# Side-chain swaps in a minibinder against Sphingomonas 5-formyltetrahydrofolate cyclo-ligase

The target is 5-formyltetrahydrofolate cyclo-ligase from Sphingomonas.

Target sequence: MAVPSPPAPDKSALRAAARAARAALGESRPVIAPRPELLSLLAPGLTIATYAPMGGEADPAPLASAAVAAGCALALPHVIDRPTPIRFLRWREDDALVAGPFGLQQPVDHMEEVAPDLILTPLVAFDRTLARLGQGAGHYDRAFARYPAAHRIGVAFCVQEVDRLPTDPWDMPLHAIITEREWITA

Starting binder sequence: SEREERAEEILEEMRKVKKELRKAFQKYVRHINNPDVSSEEVEEALEEFLEILAEYQKLRKELQAL

All structures and outcomes described here come from computation, and none has been measured experimentally.

## The surface around target Pro34 and Ala66

The first candidate applies F25M+L46V to the starting design, and predicted affinity decreases sharply. In the parent, meaning the best design so far, Phe25 on binder helix 1 lies against target Leu39, Ala66, Ala69 and Ala70, while Leu46 on helix 2 meets target Ala33. The candidate cannot be placed reliably on the target. Losing a flat ring and shortening a leucine may both leave this nonpolar surface poorly covered.

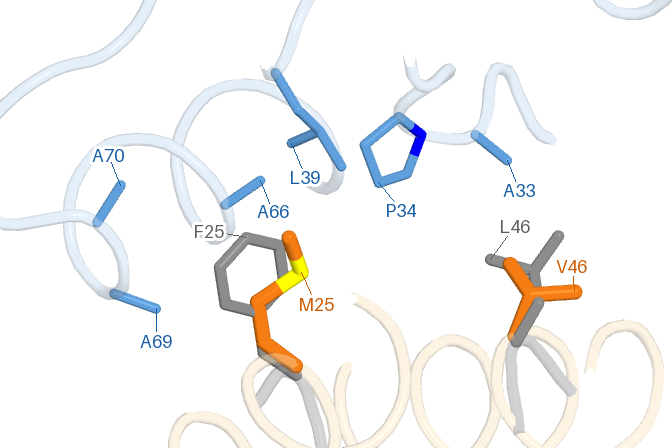
F25M+L46V is overlaid on the parent's pose near target Ala33, Pro34, Leu39, Ala66, Ala69 and Ala70, with old side chains gray, new ones orange and target residues blue. Dashes in these pictures mark polar contacts in a single prediction; the text goes by what most predictions agree on, which may be fewer bonds.

Y28L+R60N is strongly disfavored by the calculation. Binder Tyr28 donates a hydrogen bond to the backbone of target Pro34, which leucine's side chain cannot do, and binder Arg60 only grazes target Glu93. No dependable binding arrangement emerges. The missing hydrogen bond is a plausible cause, although the shorter, uncharged residue at 60 may contribute.

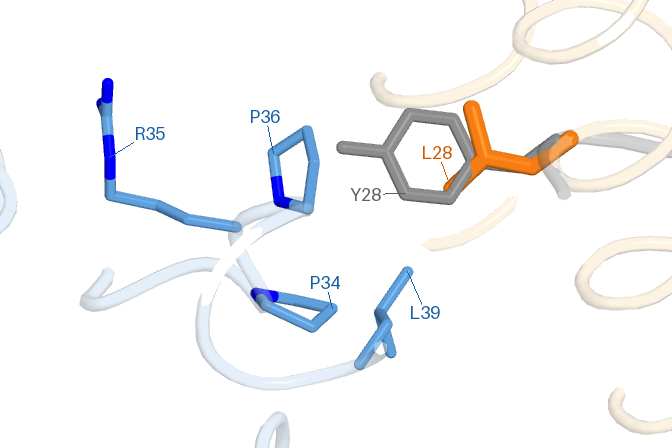
Y28L is superposed on the parent's pose beside target Pro34, Arg35, Pro36 and Leu39.

With Y28F+Q57W, the modelled interface deteriorates. Phenylalanine keeps the ring of binder Tyr28 but lacks the hydroxyl that bonds to the target, while tryptophan adds bulk where binder Gln57 brushes target Ala61. The placement is again uncertain, so the missing hydroxyl and possible crowding cannot be told apart.

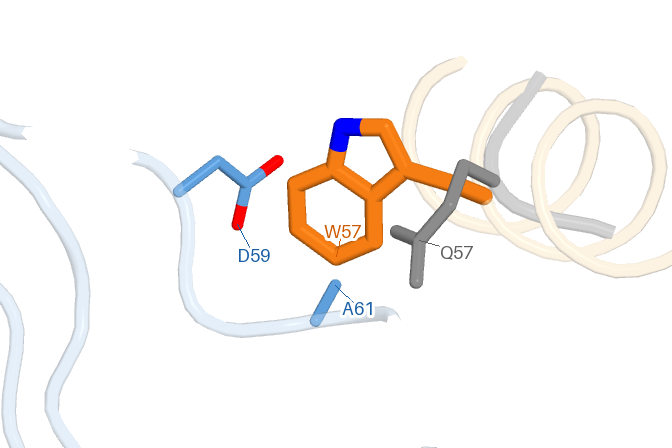
Q57W is laid onto the parent's pose near target Asp59 and Ala61.

L50D+Q64M is expected to be a much weaker binder. Binder Leu50 nestles among target Val31, Ala33 and Pro62, whereas Gln64, near the binder's C terminus, only skims target Ala96, Leu97 and Gln105. The candidate finds no convincing fit, probably because an aspartate among nonpolar groups gives up water without gaining a polar partner.

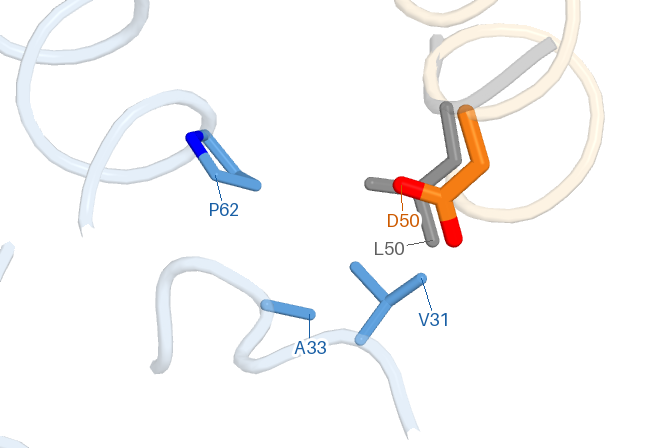
L50D is overlaid on the parent's pose among target Val31, Ala33 and Pro62.

## The binder's C-terminal end and the target helix at Ser65

E47Q+Q64N leaves predicted affinity essentially unchanged, and the parent stays. Binder residue 47 has no persistent target contact as either glutamate or glutamine, and Asn64 gives up only the faint contacts of Gln64. Neither side chain appears to contribute much at this stage.

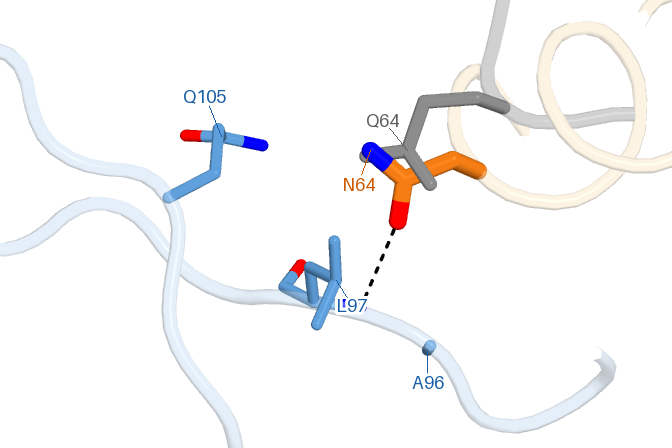
Q64N is shown beside target Ala96, Leu97 and Gln105.

For L21F+Q64V, predicted affinity decreases greatly. Binder Leu21 lies just within reach of target Ser65, and the candidate has no reliable placement. A phenyl ring may be too large here, and branched valine suits a helix less well than glutamine, but the parent's light contacts do not explain so large a loss.

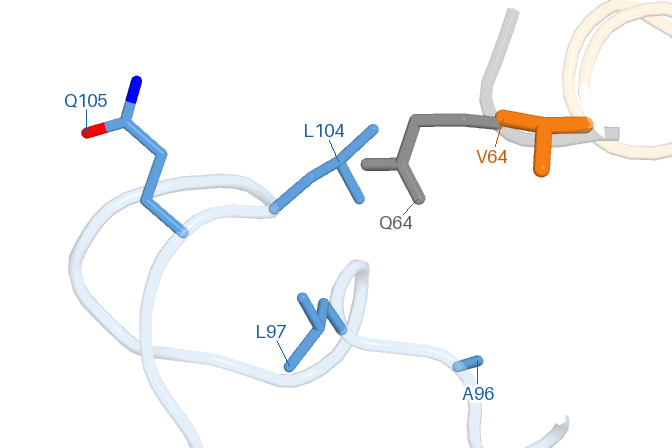
Q64V is shown with target Ala96, Leu97, Leu104 and Gln105.

The modelled interface deteriorates severely with L53Y+Q64H. Binder Leu53 rests on Pro62 and Ser65 of a target helix, where a long, rigid tyrosine may not fit. The binding arrangement becomes uncertain, and a contribution from binder His64 cannot be excluded.

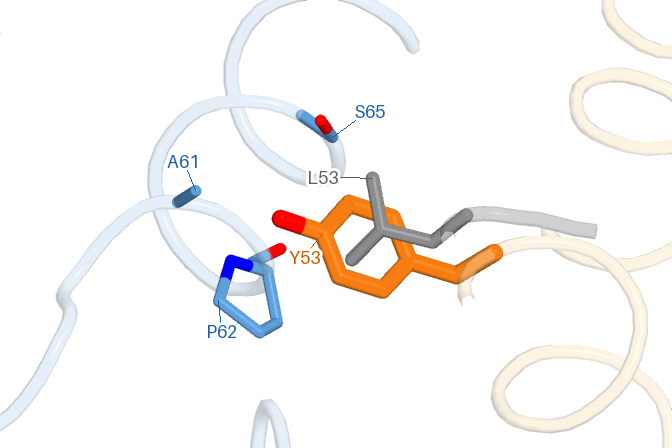
L53Y is shown against target Ala61, Pro62 and Ser65.

## The acidic loop at target Glu93 and Asp94

R22K+Y56L is strongly favored by the calculation and becomes the parent. Both swapped positions actually lose contact: binder Lys22 only grazes target Ala69, which Arg22 lay against, and Leu56 does not maintain the contact of Tyr56 with target Glu93. The gains lie elsewhere. Binder Lys18 forms a salt bridge with target Asp94, binder Arg60 forms one with Glu93, and binder Phe49 reaches target Ser65. Smaller side chains may let the helices settle and bring their positive charges to the acidic loop, although neither swap is tested alone.

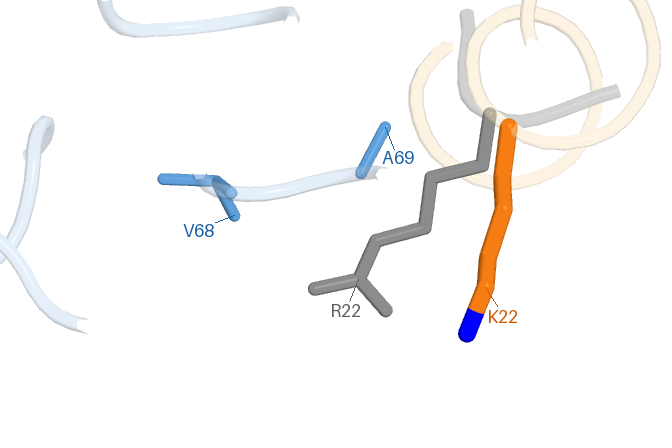
R22K is shown next to target Val68 and Ala69.

On this new parent, K18M+L46M brings a large decrease in predicted affinity. Binder Met18 trades the lysine's salt bridge for nonpolar contact with target Glu93 and Asp94, while binder Arg15 pairs with Asp94 instead. Met46 meets target Ala33 and Pro34, as Leu46 does. Nearby, however, binder Tyr28 loses its bond to Pro34 and its contact with target Leu39, and binder Ile32 leaves target Pro36. These losses appear to outweigh the gains at the acidic loop.

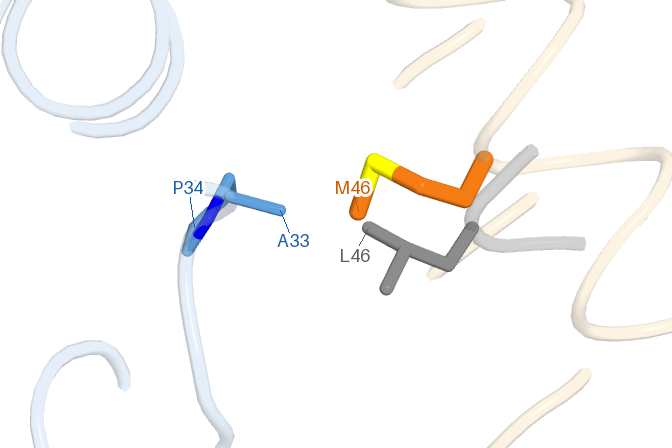
L46M is shown beside target Ala33 and Pro34.

Y28R+R60Q is expected to bind far more weakly. In the parent, binder Tyr28 bonds to target Pro34 and leans on Leu39, and binder Arg60 forms salt bridges with target Glu93 and Asp94. Arginine is a poor substitute for a ring against leucine, and neutral glutamine cannot form salt bridges. Either could account for the lack of a well-defined complex.

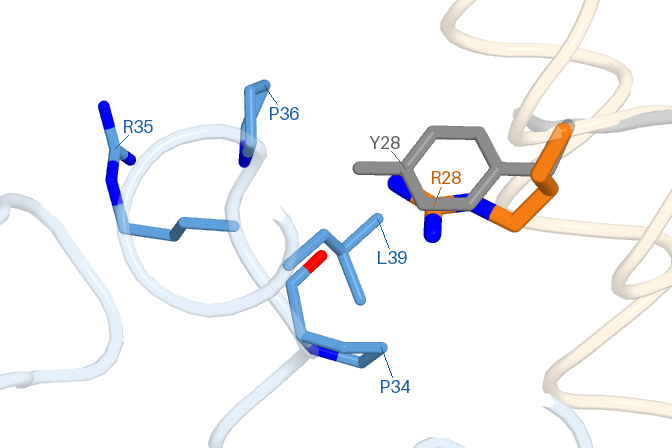
Y28R is superposed on the parent's pose near target Pro34, Arg35, Pro36 and Leu39.

With K18M+L53V, the modelled interface improves, and both swaps are carried forward. Binder Val53 sits on target Ala61 and Pro62, where leucine met Pro62 and Ser65. Binder Met18 lies along target Glu93. Target Asp94 loses its salt bridges to binder residues 18 and 60, but gains one to Arg15, along with contacts from binder Leu11 and Met14. Since K18M also appears in the disfavored K18M+L46M, the partner swap matters: Met46 may be harmful, compact Val53 helpful, or both.

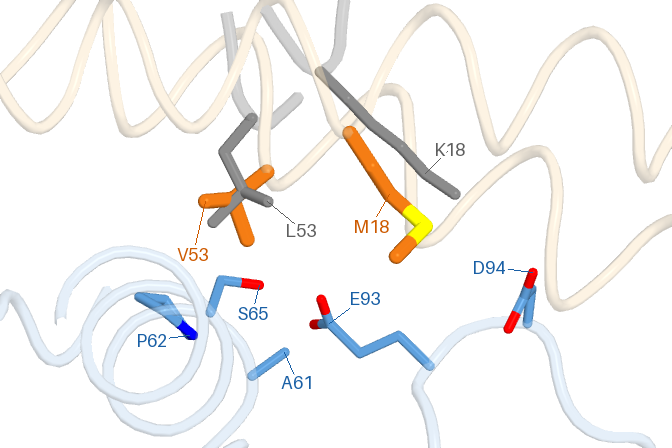
L53V and K18M are shown with target Ala61, Pro62, Ser65, Glu93 and Asp94.

## The nonpolar patch and its polar edges

Predicted affinity decreases steeply for L11I+F25N. Binder Asn25 retains only target Ala69 from the patch that phenylalanine covers. Binder Ile11 makes just a glancing contact with target Asp94, and binder Leu46 slips off target Pro34. A small polar side chain on the nonpolar patch is the likelier source of the loss.

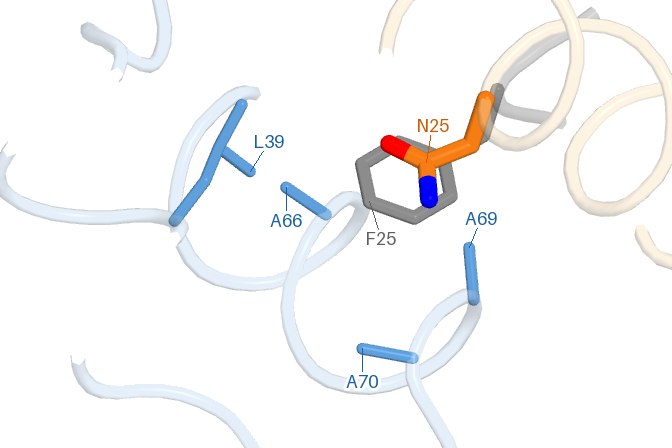
F25N is shown facing target Leu39, Ala66, Ala69 and Ala70.

The calculation heavily disfavors L46F+L50I. Binder Phe46 keeps target Ala33 but loses Pro34, and Ile50 keeps target Val31 and Pro62 but loses Ala33. The Tyr28 hydrogen bond and the Arg15 salt bridge to the target also disappear. Both replacements are hydrophobic, which suggests that this region depends on shape as well as nonpolar character.

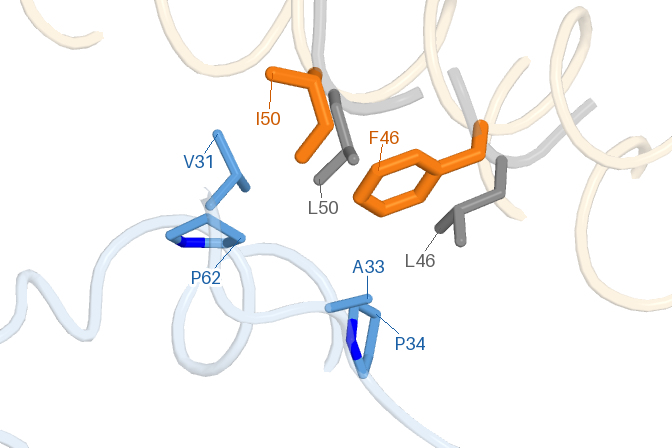
L50I and L46F are shown among target Val31, Ala33, Pro34 and Pro62.

F49L+Q64N is expected to be a considerably weaker binder, and it cannot be positioned with confidence. Binder Phe49 spans target Pro34, Ser65 and Ala66, a stretch that leucine may be too small to cover. Q64N was tolerated earlier, but in this parent Gln64 lies against target Leu97 and hydrogen-bonds to its backbone and to target Gln105. The shorter asparagine may therefore carry a cost that it did not before.

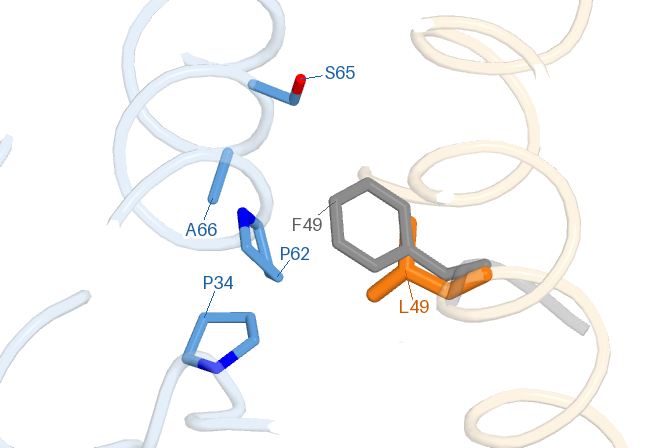
F49L is laid onto the parent's pose near target Pro34, Pro62, Ser65 and Ala66.

L21I+Q57E makes little difference to predicted affinity and is not retained. Binder Ile21 touches target Ser65 more lightly than leucine does, while binder Val53 gains contact with Ser65 and Lys22 with target Ala69. Binder Glu57 keeps the glutamine's contact with target Ala61 but brings a negative charge near target Asp59. Repulsion may offset the added contacts.

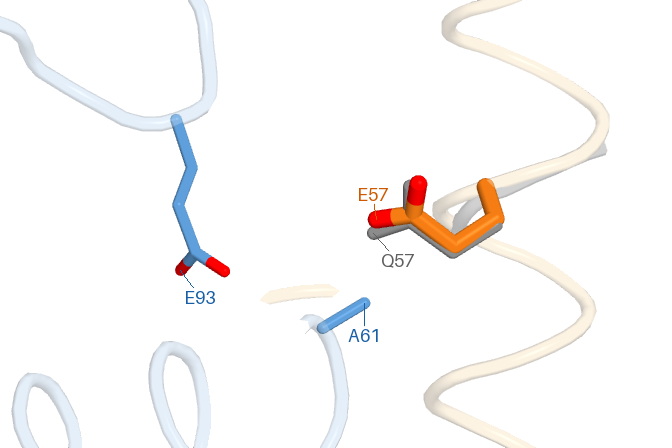
Q57E is shown with target Ala61 and Glu93.

The modelled interface deteriorates under Y28H+Q64R. Neither new side chain holds a lasting target contact, so the hydrogen bonds of binder Tyr28 and Gln64 are lost, and binder Leu11 also leaves target Asp94. Histidine is probably too short to replace tyrosine, and arginine may not match the geometry of glutamine.

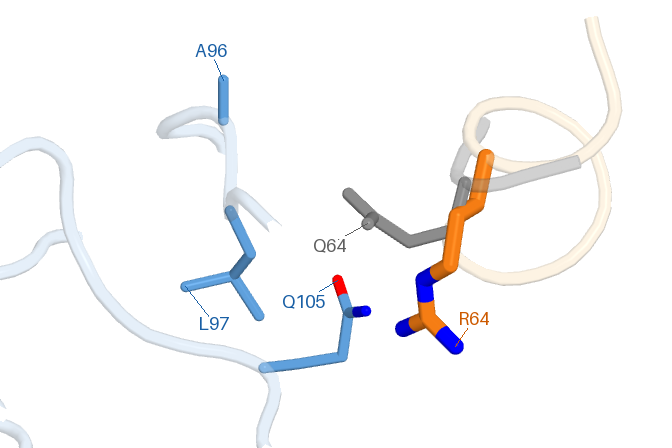
Q64R is shown beside target Ala96, Leu97 and Gln105.

## Binder helix 1 from target Asp94 to Ala70

Predicted affinity increases with L11Q+L21I, which becomes the parent. Where binder Leu11 simply rests against target Asp94, Gln11 hydrogen-bonds to its backbone, and binder Arg15 also lies closer against that residue. Ile21 again only skims target Ser65, with the same added contacts from binder Lys22 and Val53. An amide suits this polar loop and may supply the gain, but L21I could also be helping now that Glu57 is absent.

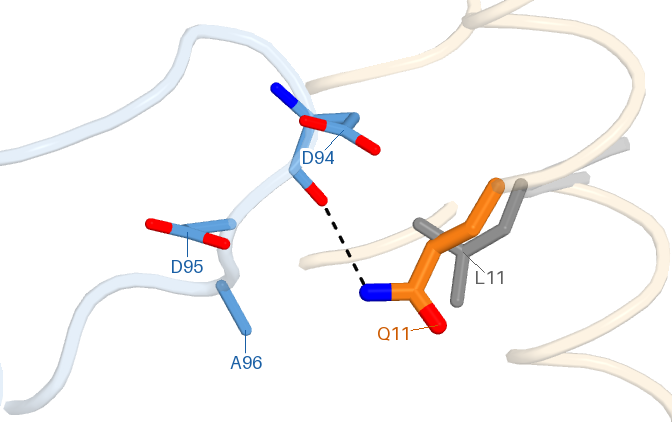
L11Q is shown next to target Asp94, Asp95 and Ala96.

F25V+Q57E causes a large decrease in predicted affinity. Binder Val25 reaches target Ala66 and Ala69 but not Leu39 or Ala70, and binder Glu57 again approaches target Asp59. Binder Leu46 and Val53 lose target Pro34 and Ser65, respectively. A firmer Ile21 contact with Ser65 and an Arg60 salt bridge to target Glu93 do not compensate. Because Q57E was part of a neutral pair earlier, the missing ring is the more probable cause.

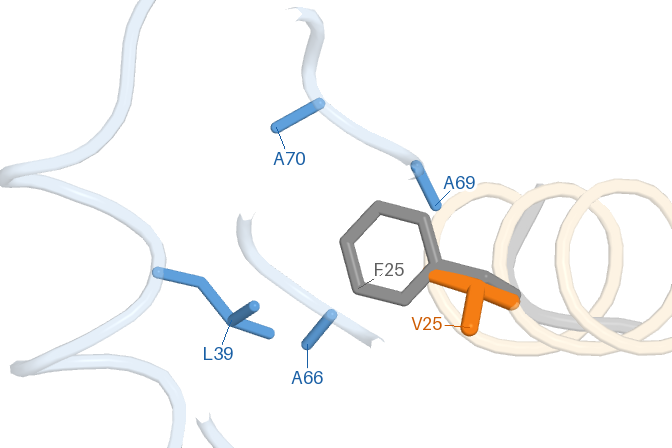
F25V is shown facing target Leu39, Ala66, Ala69 and Ala70.

## The complete interface

The best design carries L11Q+K18M+L21I+R22K+L53V+Y56L. It is expected to be a much stronger binder than the starting design, and its interface is modelled with confidence.

Final binder sequence: SEREERAEEIQEEMRKVMKEIKKAFQKYVRHINNPDVSSEEVEEALEEFLEIVAELQKLRKELQAL

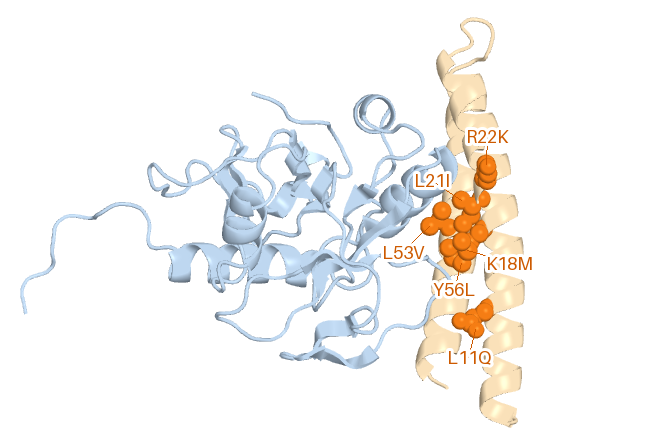
The whole final complex is shown with the target pale blue, the binder pale orange and side chains that differ from the start as orange spheres.

Because every candidate pairs two swaps, preferences at single positions remain inferences. The predictions favor broad nonpolar coverage of the target surface around Pro34, Leu39, Pro62 and Ala66. On the binder, this means aromatic rings at 25 and 49, leucines at 46 and 50, and a compact valine at 53, with Ile32 against target Pro36. They also favor tyrosine at 28, whose hydroxyl reaches the backbone of target Pro34; every candidate that replaces it is disfavored.

Along the target loop from Trp91 to Leu97, the favored binder combines charge pairing with backbone hydrogen bonds. Arg15 forms a salt bridge with target Asp94, while Gln11, Arg60 and Gln64 bond to the backbones of target Asp94, Glu93 and Leu97, respectively. Binder Met14, Met18, Leu56 and Leu63 add nonpolar contact with the same loop.

The calculations argue against smaller or polar replacements for the binder's interface rings, a charge at 50, reshaped side chains at 46, and added aromatic bulk at 21, 53 or 57. An acid at 57, close to target Asp59, brings no predicted benefit.